Antibody variants against a Marinimicrobium polyketide cyclase family protein

A surface that mixes aromatic rings, acidic side chains and stretches of loop asks two things of a binder: it must cover the nonpolar groups, and it must find partners for the polar ones it takes out of water. That is the problem facing an antibody Fv at this site on a polyketide cyclase/dehydrase/lipid transport protein from Marinimicrobium. All structures and effects on binding described here are computed, not measured.

Target: MLFFDTEYLIRRPLTDVFSCLSDFQRYLMQLPEFYGAHLTTDDSSIAPGKVYWISVPEADYAYRTRLELIEVCSPERLVYDYQYTALENDTPLSAKEGPMPWDRARVALTCSACEEGTRVSAQMWVFGVQGFLARWKVNALKTTSARAQKSANDNMVRVIENLLDDSAADR

Starting Fv: VH: QVQLVQSGAEVKKPGASVKVSCKASGYFFIFDFIHWVRQAPGQGLEWMGRIILVSGRTKYAPRLQDRVTMTRDTSTSTVYMELSSLRSEDTAVYYCARYGGGGLRYWGQGTTVTVSS VL: DVVMTQSPLSLPVTLGQPASISCKSSQSLLRSNGYTYLNWFQQRPGQSPRRLIYEVSKRSSGVPDRFSGSGSGTDFTLKISRVEAEDVGVYYCMQDIQLPFTFGQGTRLEIK

Predicted structure:
Amino acid sequence: MLFFDTEYLIRRPLTDVFSCLSDFQRYLMQLPEFYGAHLTTDDSSIAPGKVYWISVPEADYAYRTRLELIEVCSPERLVYDYQYTALENDTPLSAKEGPMPWDRARVALTCSACEEGTRVSAQMWVFGVQGFLARWKVNALKTTSARAQKSANDNMVRVIENLLDDSAADR
Amino acid sequence: QVQLVQSGAEVKKPGASVKVSCKASGYFFIFDFIHWVRQAPGQGLEWMGRIILVSGRTKYAPRLQDRVTMTRDTSTSTVYMELSSLRSEDTAVYYCARYGGGGLRYWGQGTTVTVSS
Amino acid sequence: DVVMTQSPLSLPVTLGQPASISCKSSQSLLRSNGYTYLNWFQQRPGQSPRRLIYEVSKRSSGVPDRFSGSGSGTDFTLKISRVEAEDVGVYYCMQDIQLPFTFGQGTRLEIK
Repeated sequence: MLFFDTEYLIRRPLTDVFSCLSDFQRYLMQLPEFYGAHLTTDDSSIAPGKVYWISVPEADYAYRTRLELIEVCSPERLVYDYQYTALENDTPLSAKEGPMPWDRARVALTCSACEEGTRVSAQMWVFGVQGFLARWKVNALKTTSARAQKSANDNMVRVIENLLDDSAADR
Repeated sequence: QVQLVQSGAEVKKPGASVKVSCKASGYFFIFDFIHWVRQAPGQGLEWMGRIILVSGRTKYAPRLQDRVTMTRDTSTSTVYMELSSLRSEDTAVYYCARYGGGGLRYWGQGTTVTVSS
Repeated sequence: DVVMTQSPLSLPVTLGQPASISCKSSQSLLRSNGYTYLNWFQQRPGQSPRRLIYEVSKRSSGVPDRFSGSGSGTDFTLKISRVEAEDVGVYYCMQDIQLPFTFGQGTRLEIK
């Protein structure tokens, strides 16, 4: 089920933009949407199969998001999966106790050069939507996402542009 | 800009209820943990509870559990805290705060609730 | 519940002099992930609390470097190297290792 389909412009060169977007440790926790979370990963290279964990610790209930790189085709395409897990004392709970009305999401980013910089097309699909109530919850969440879409795009553009400018200034 | 904007001051009688709103803007709100903290005049900070926006799951401070209800409206990016059976000792400034990157990173401006006979 | 105990509760300081505030927790704030869940807040008169320090020693954006945090386990300290007039207010430590989040009683800093 398609959850969102959006596009934004990052006024920076294609290769720089993709390098930043494919490296979650550089930018992901700077997005307002991920404030309050911790990002952890291993020392492996940025390639398909690399896993990141996004954790928001609470004493009696925690969420842990598994983020896995599926495609890393520099400089044009990045695909990754989200899978949400609810934990109690570090023990996974059942999928129906998870925070989302779906089991897994897939995000695809497609980057292309244009005169003004880099155009990014972003889509997300959700999987494992079971039954009428789950579909109704997904549709409500799509409405909320659509209302916030401009702000989410603007946050992504601002964070990436600032990171690229700061890196350039440091050199 | 991340902002939390709260509803205006309230004056209530003992036994009434109050519902304070907290509207989030400048980000995609749904993945948040929003906490409520209150401060009686001249006193310290008291944690009241929190709501997980995506699930609506709540946790309340045990001594308020029977009187506090937290809800959210994902379509307006707004959370609500309702306190019932008000007493004079519930006179306080009520804050919403977003958990983020360690502790309560972003705070609303506060909502003064006065309970007087 | 984790009990947070601050000292002193009242701290009159001469302008330009250092200030130090102690916070003790009733249990360790270190979790097995390596993070220590101790935060410091400043509340200026008439304002909302403002996060100063998180994870014991990390300054929030826009916080002057005269503020520093230290400690481990159950014993923590907030220091102001040179107190300025704008530092007047109440300072709170808070643990976020578990719910309910709990605060110290507050330390009122005043200029003598």

Numbering is sequential along each chain and follows no antibody scheme. Each variant is built on, and compared with, the best design so far, called the reference.

VL Y35L, in CDR-L1, is computed to be favorable. The leucine rests against target H38. The starting Fv cannot be placed reliably on the target, so there are no earlier contacts to explain the difference. This variant becomes the reference.

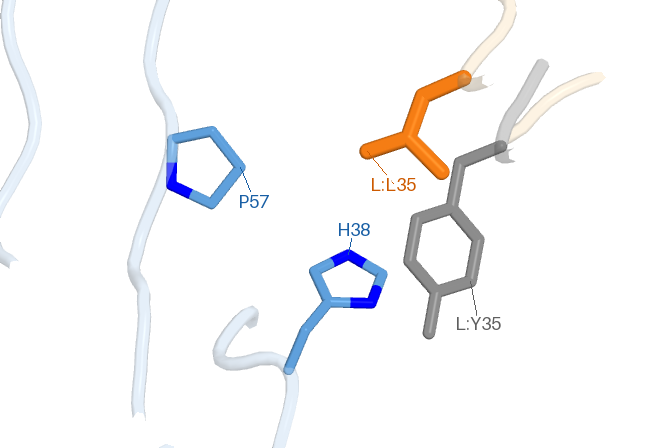
VL Y35L near target H38 and P57, with the old side chain in gray, the new one in orange and target residues in blue. These views use one predicted model apiece and draw its polar contacts as dashes; the text follows the consensus of the predictions, so the two can differ.

With VL N33D+D96S, computed binding goes up, and both mutations are kept. VL N33 in CDR-L1 only grazes target P57, and the aspartate has no persistent partner. In CDR-L3, VL 96 brushes target A59 before and after. The gains lie elsewhere: VH Y99 hydrogen bonds to the backbone of target P57, and VL R31 settles against target A59. Moving a negative charge between the loops may help their neighbors seat, but neither mutation can be credited alone.

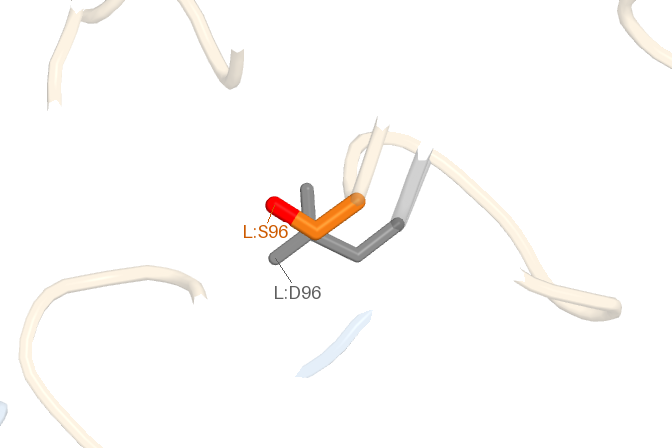
VL D96S, with no target residue near enough to be drawn.

VH F33R+V54M comes out far behind in the prediction and is dropped. VH F33 in CDR-H1 lies against target E58, Y61 and Y63. Arginine keeps contact with E58 and Y63, adds a salt bridge to E58, and trades packing on Y61 for a hydrogen bond to its backbone. In CDR-H2, VH 54 leaves target Y63 and P99 for L141. VL gains contacts with target P57 and H38, but VH R50 stops packing against target E58, and VH I52 against target Y63. The new polar bonds apparently do not repay the disturbed packing, though either mutation could be responsible.

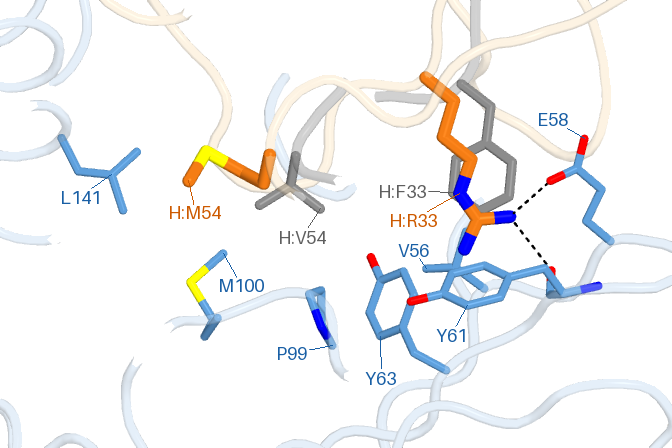
VH F33R+V54M among target V56, E58, Y61, Y63, P99, M100 and L141.

VH I52Y+G100M is computed to be unfavorable, so the reference stands. VH I52 touches both target Y61 and Y63, whereas tyrosine takes Y61 and P99, and VH V54 loses Y63 as well. In CDR-H3, methionine lies on target Y35, where glycine only skimmed Y35 and G36. Reduced cover of target Y63 is a plausible cost, but the two mutations are not separated.

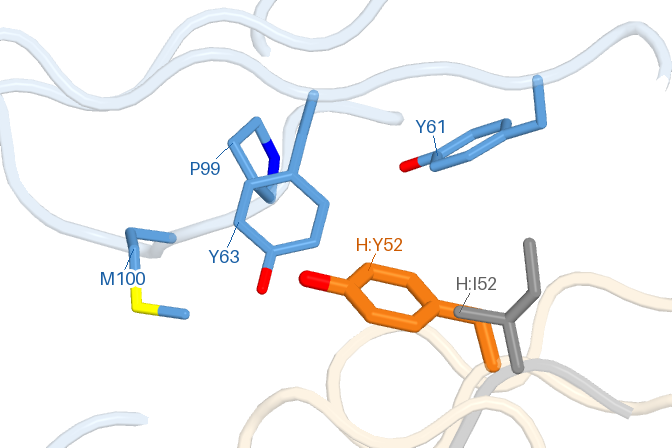
VH I52Y beside target Y61, Y63, P99 and M100.

The framework mutation VL Y54H leaves computed binding about where it was. Neither ring holds a lasting contact with the target, which fits the lack of effect. The reference keeps its tyrosine.

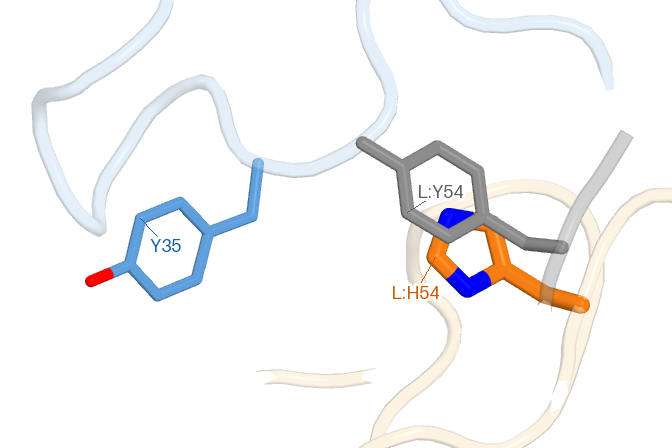
VL Y54H and target Y35.

VH G100A + VL L35Y comes out far ahead in the prediction and becomes the reference. The alanine itself hardly reaches target Y35, but its neighbor VH G101 now makes a backbone-to-backbone hydrogen bond with that residue. The restored VL tyrosine sits against target H38, which the leucine was by now only brushing. VL Y37 gains packing on target P57, and VL E55 a hydrogen bond to target H38. Some packing is lost, between VH I52 and target Y63, VH R57 and target Y61, and VL R31 and target A59.

Alanine restricts the backbone more than glycine and may steady CDR-H3 in a shape suited to main-chain pairing. The earlier preference for leucine at VL 35 also points toward the alanine, but that comparison has a different background, so the credit remains with the pair.

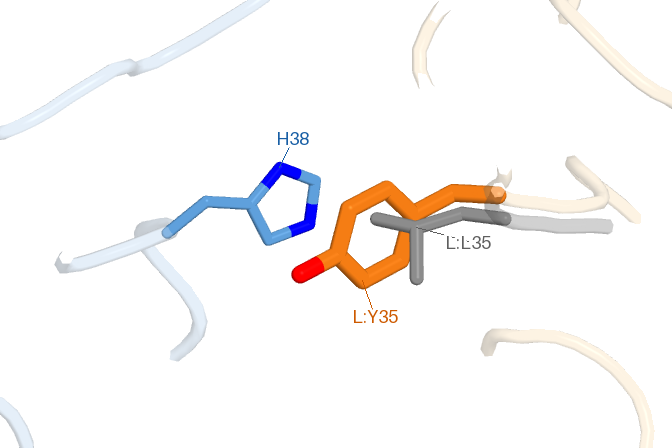
VL L35Y next to target H38.

With VL R31W, computed binding goes down sharply, and the mutation is discarded. In the current reference, this CDR-L1 arginine hydrogen bonds to the backbone of target A59. With tryptophan, the Fv no longer has a dependable placement. A flexible, positive donor probably suits this acidic stretch better than a bulky, rigid indole, although there are no new contacts to confirm it.

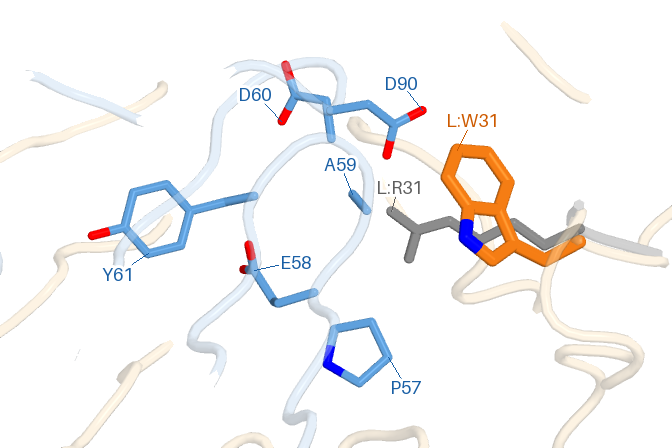
VL R31W laid onto the earlier design's pose, near target P57, E58, A59, D60, Y61 and D90.

VH F33H + VL Y54A comes out behind in the prediction and is not kept. Histidine preserves the phenylalanine's packing against target E58 and Y61 and adds a hydrogen bond to E58, but gives up Y63. The alanine removes a glancing contact that VL Y54 now has with target Y35, and VL L99 comes off target A59. As with arginine, a polar residue at VH 33 gains a bond while some aromatic packing is lost. This suggests that the packing matters more, though neither substitution is tested alone.

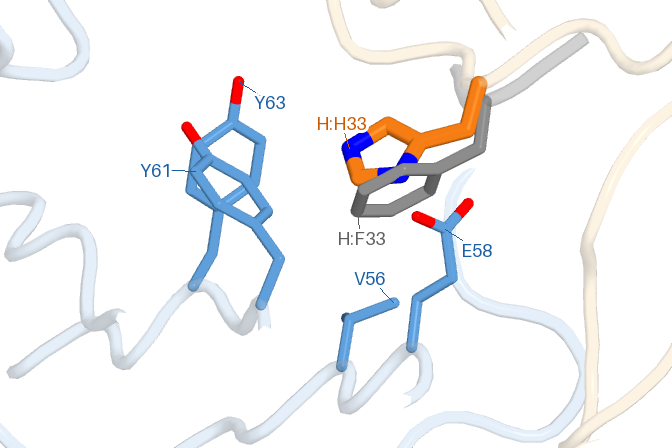
VH F33H with target V56, E58, Y61 and Y63.

VH F31S+H35N, both in CDR-H1, is computed to be strongly unfavorable and is set aside. VH F31 fits against target Y63, Y84 and M100, while serine merely grazes V56. VH H35 both packs against and hydrogen bonds to target E58, which asparagine scarcely reaches. Farther off, VH V2 loses target P32, and the backbones of VH G26 and F28 lose their bonds to target N155 and E33. New packing by VH R57 and VL F101 does not compensate. Shortening both side chains seems to unseat much of the loop.

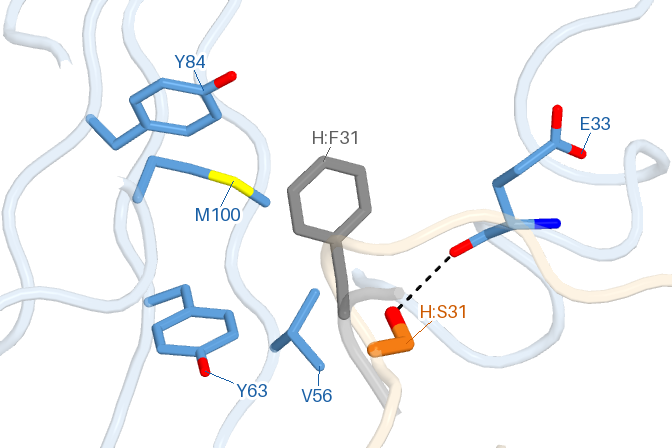
VH F31S among target E33, V56, Y63, Y84 and M100.

For VH F31G+G101T, computed binding falls steeply, leaving the reference in place. Glycine at VH 31 gives up target Y84 and M100 and retains only a trace of contact with Y63. Threonine at VH 101 leans on target G36, but the main-chain bond to target Y35 is gone. VH I30 shifts from target L141 to M100, VH H35 loses packing on target E58, and VL E55 loses its bond to target H38. Either mutation could account for the fall.

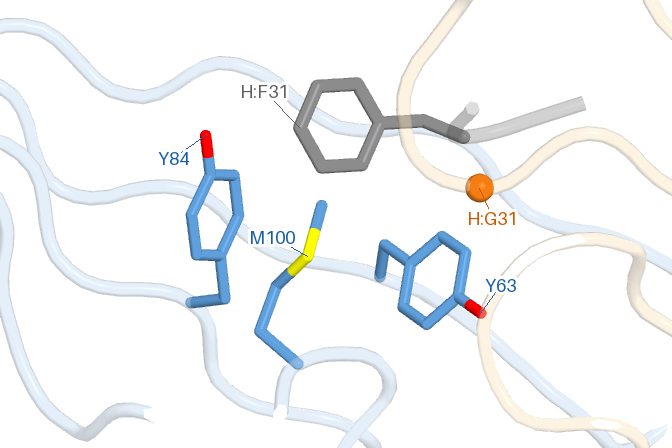
VH F31G facing target Y63, Y84 and M100.

VH G101I on its own comes out far behind in the prediction and is dropped. Like threonine, isoleucine contacts target G36 and forfeits the backbone bond to target Y35. VL S61 also loses its bond to that tyrosine and VH V2 leaves target P32, while VL S32 gains a bond to target D90. A change at VH 101 is therefore enough for a large predicted loss, probably because a side chain here holds the two backbones apart.

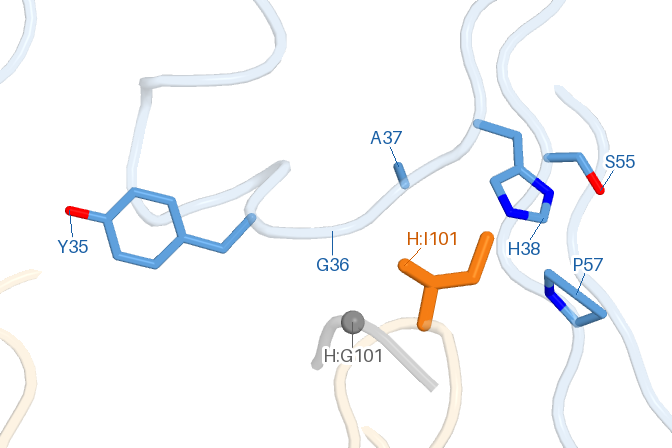
VH G101I near target Y35, G36, A37, H38, S55 and P57.

VL S60D, in CDR-L2, is computed to be favorable and joins the reference. Serine makes only passing contact with target Y35, whereas aspartate both hydrogen bonds to it and packs against it. VH A100 now packs on the same residue. A carboxylate is a good acceptor for a tyrosine hydroxyl, so the gain plausibly comes from enclosing this side chain with a suitable polar partner.

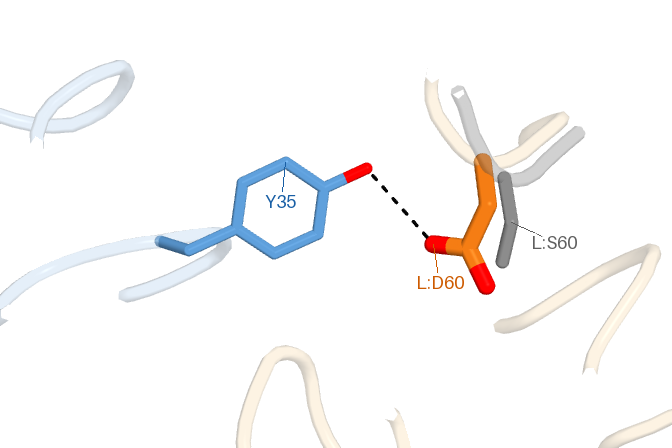
VL S60D beside target Y35.

VH R57K + VL Y35R comes out about level in the prediction and is not adopted. VH R57 forms a salt bridge with target E88, while lysine only skims Y61 and L93. Arginine at VL 35 keeps the packing against target H38 and adds a hydrogen bond to it. A loss and a gain may cancel, or both positions may simply be tolerant.

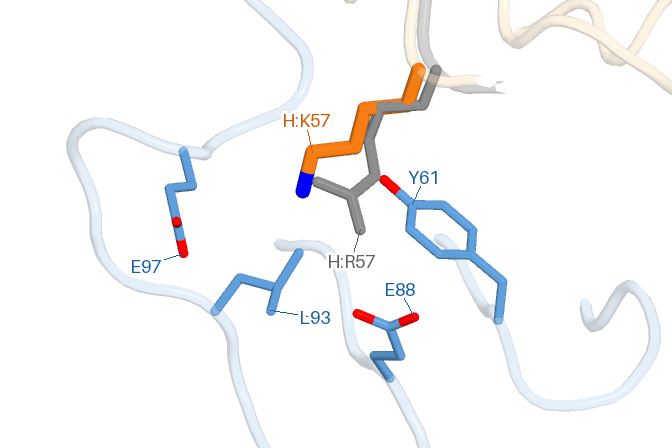
VH R57K with target Y61, E88, L93 and E97.

With VH R57K+G101F, computed binding goes down by a wide margin, and the reference is unchanged. Lysine again lacks the salt bridge to target E88. Phenylalanine covers target Y35 and G36 but loses the glycine's backbone bond. Packing is reshuffled elsewhere, with VH F28 moving from target A152 to T144, VH Y106 replacing VH R105 on target Y35, and VH H35 no longer packing on target E58. Since R57K also appears in a neutral variant, G101F is the likelier cause.

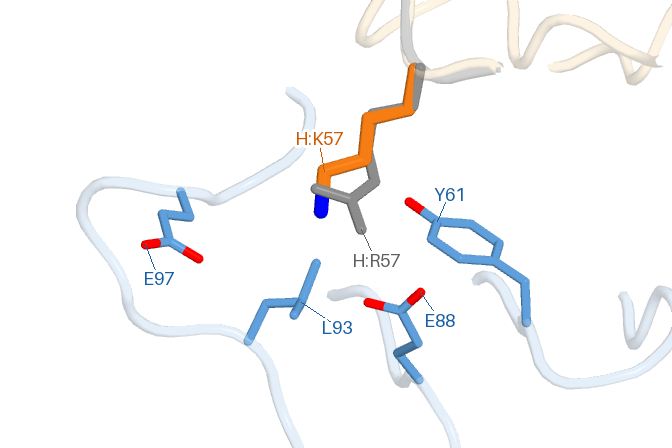
VH R57K in this variant, near target Y61, E88, L93 and E97.

The best design overall carries VH G100A and VL N33D+S60D+D96S, with VL 35 back at its starting tyrosine. It comes out far ahead of the start in the prediction, and its interface is modelled with confidence.

Final Fv: VH: QVQLVQSGAEVKKPGASVKVSCKASGYFFIFDFIHWVRQAPGQGLEWMGRIILVSGRTKYAPRLQDRVTMTRDTSTSTVYMELSSLRSEDTAVYYCARYAGGGLRYWGQGTTVTVSS VL: DVVMTQSPLSLPVTLGQPASISCKSSQSLLRSDGYTYLNWFQQRPGQSPRRLIYEVSKRDSGVPDRFSGSGSGTDFTLKISRVEAEDVGVYYCMQSIQLPFTFGQGTRLEIK

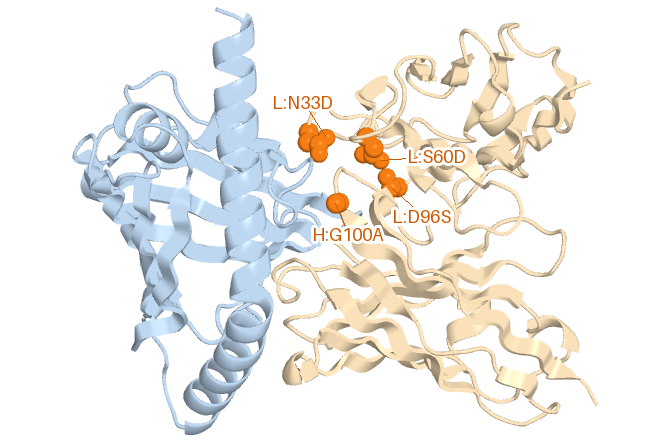
The whole final complex, with the target in pale blue, the binder in pale orange and side chains that differ from the start as orange spheres.

The predictions favor a binder that brings its backbone close to the target loop at Y35 and G36. That means glycine at VH 101, a small neighbor such as alanine at VH 100, and aspartate at VL 60 to engage the target tyrosine. They also favor phenylalanines at VH 31 and 33 over target Y61, Y63, Y84 and M100, with VH H35 and R50 supplying polar partners for target E58, although the CDR-H1 evidence comes from paired mutations and R50 is never varied. Arginine is preferred to tryptophan at VL 31, where it bonds to the backbone of target A59. VL 35 appears more permissive, with several side chains able to meet target H38.

The changes to avoid are a branched or bulky side chain at VH 101, an indole at VL 31, and small or polar replacements for the phenylalanines at VH 31 and 33. In these models, an added contact tends not to repay the loss of aromatic packing or of the main-chain bond to target Y35.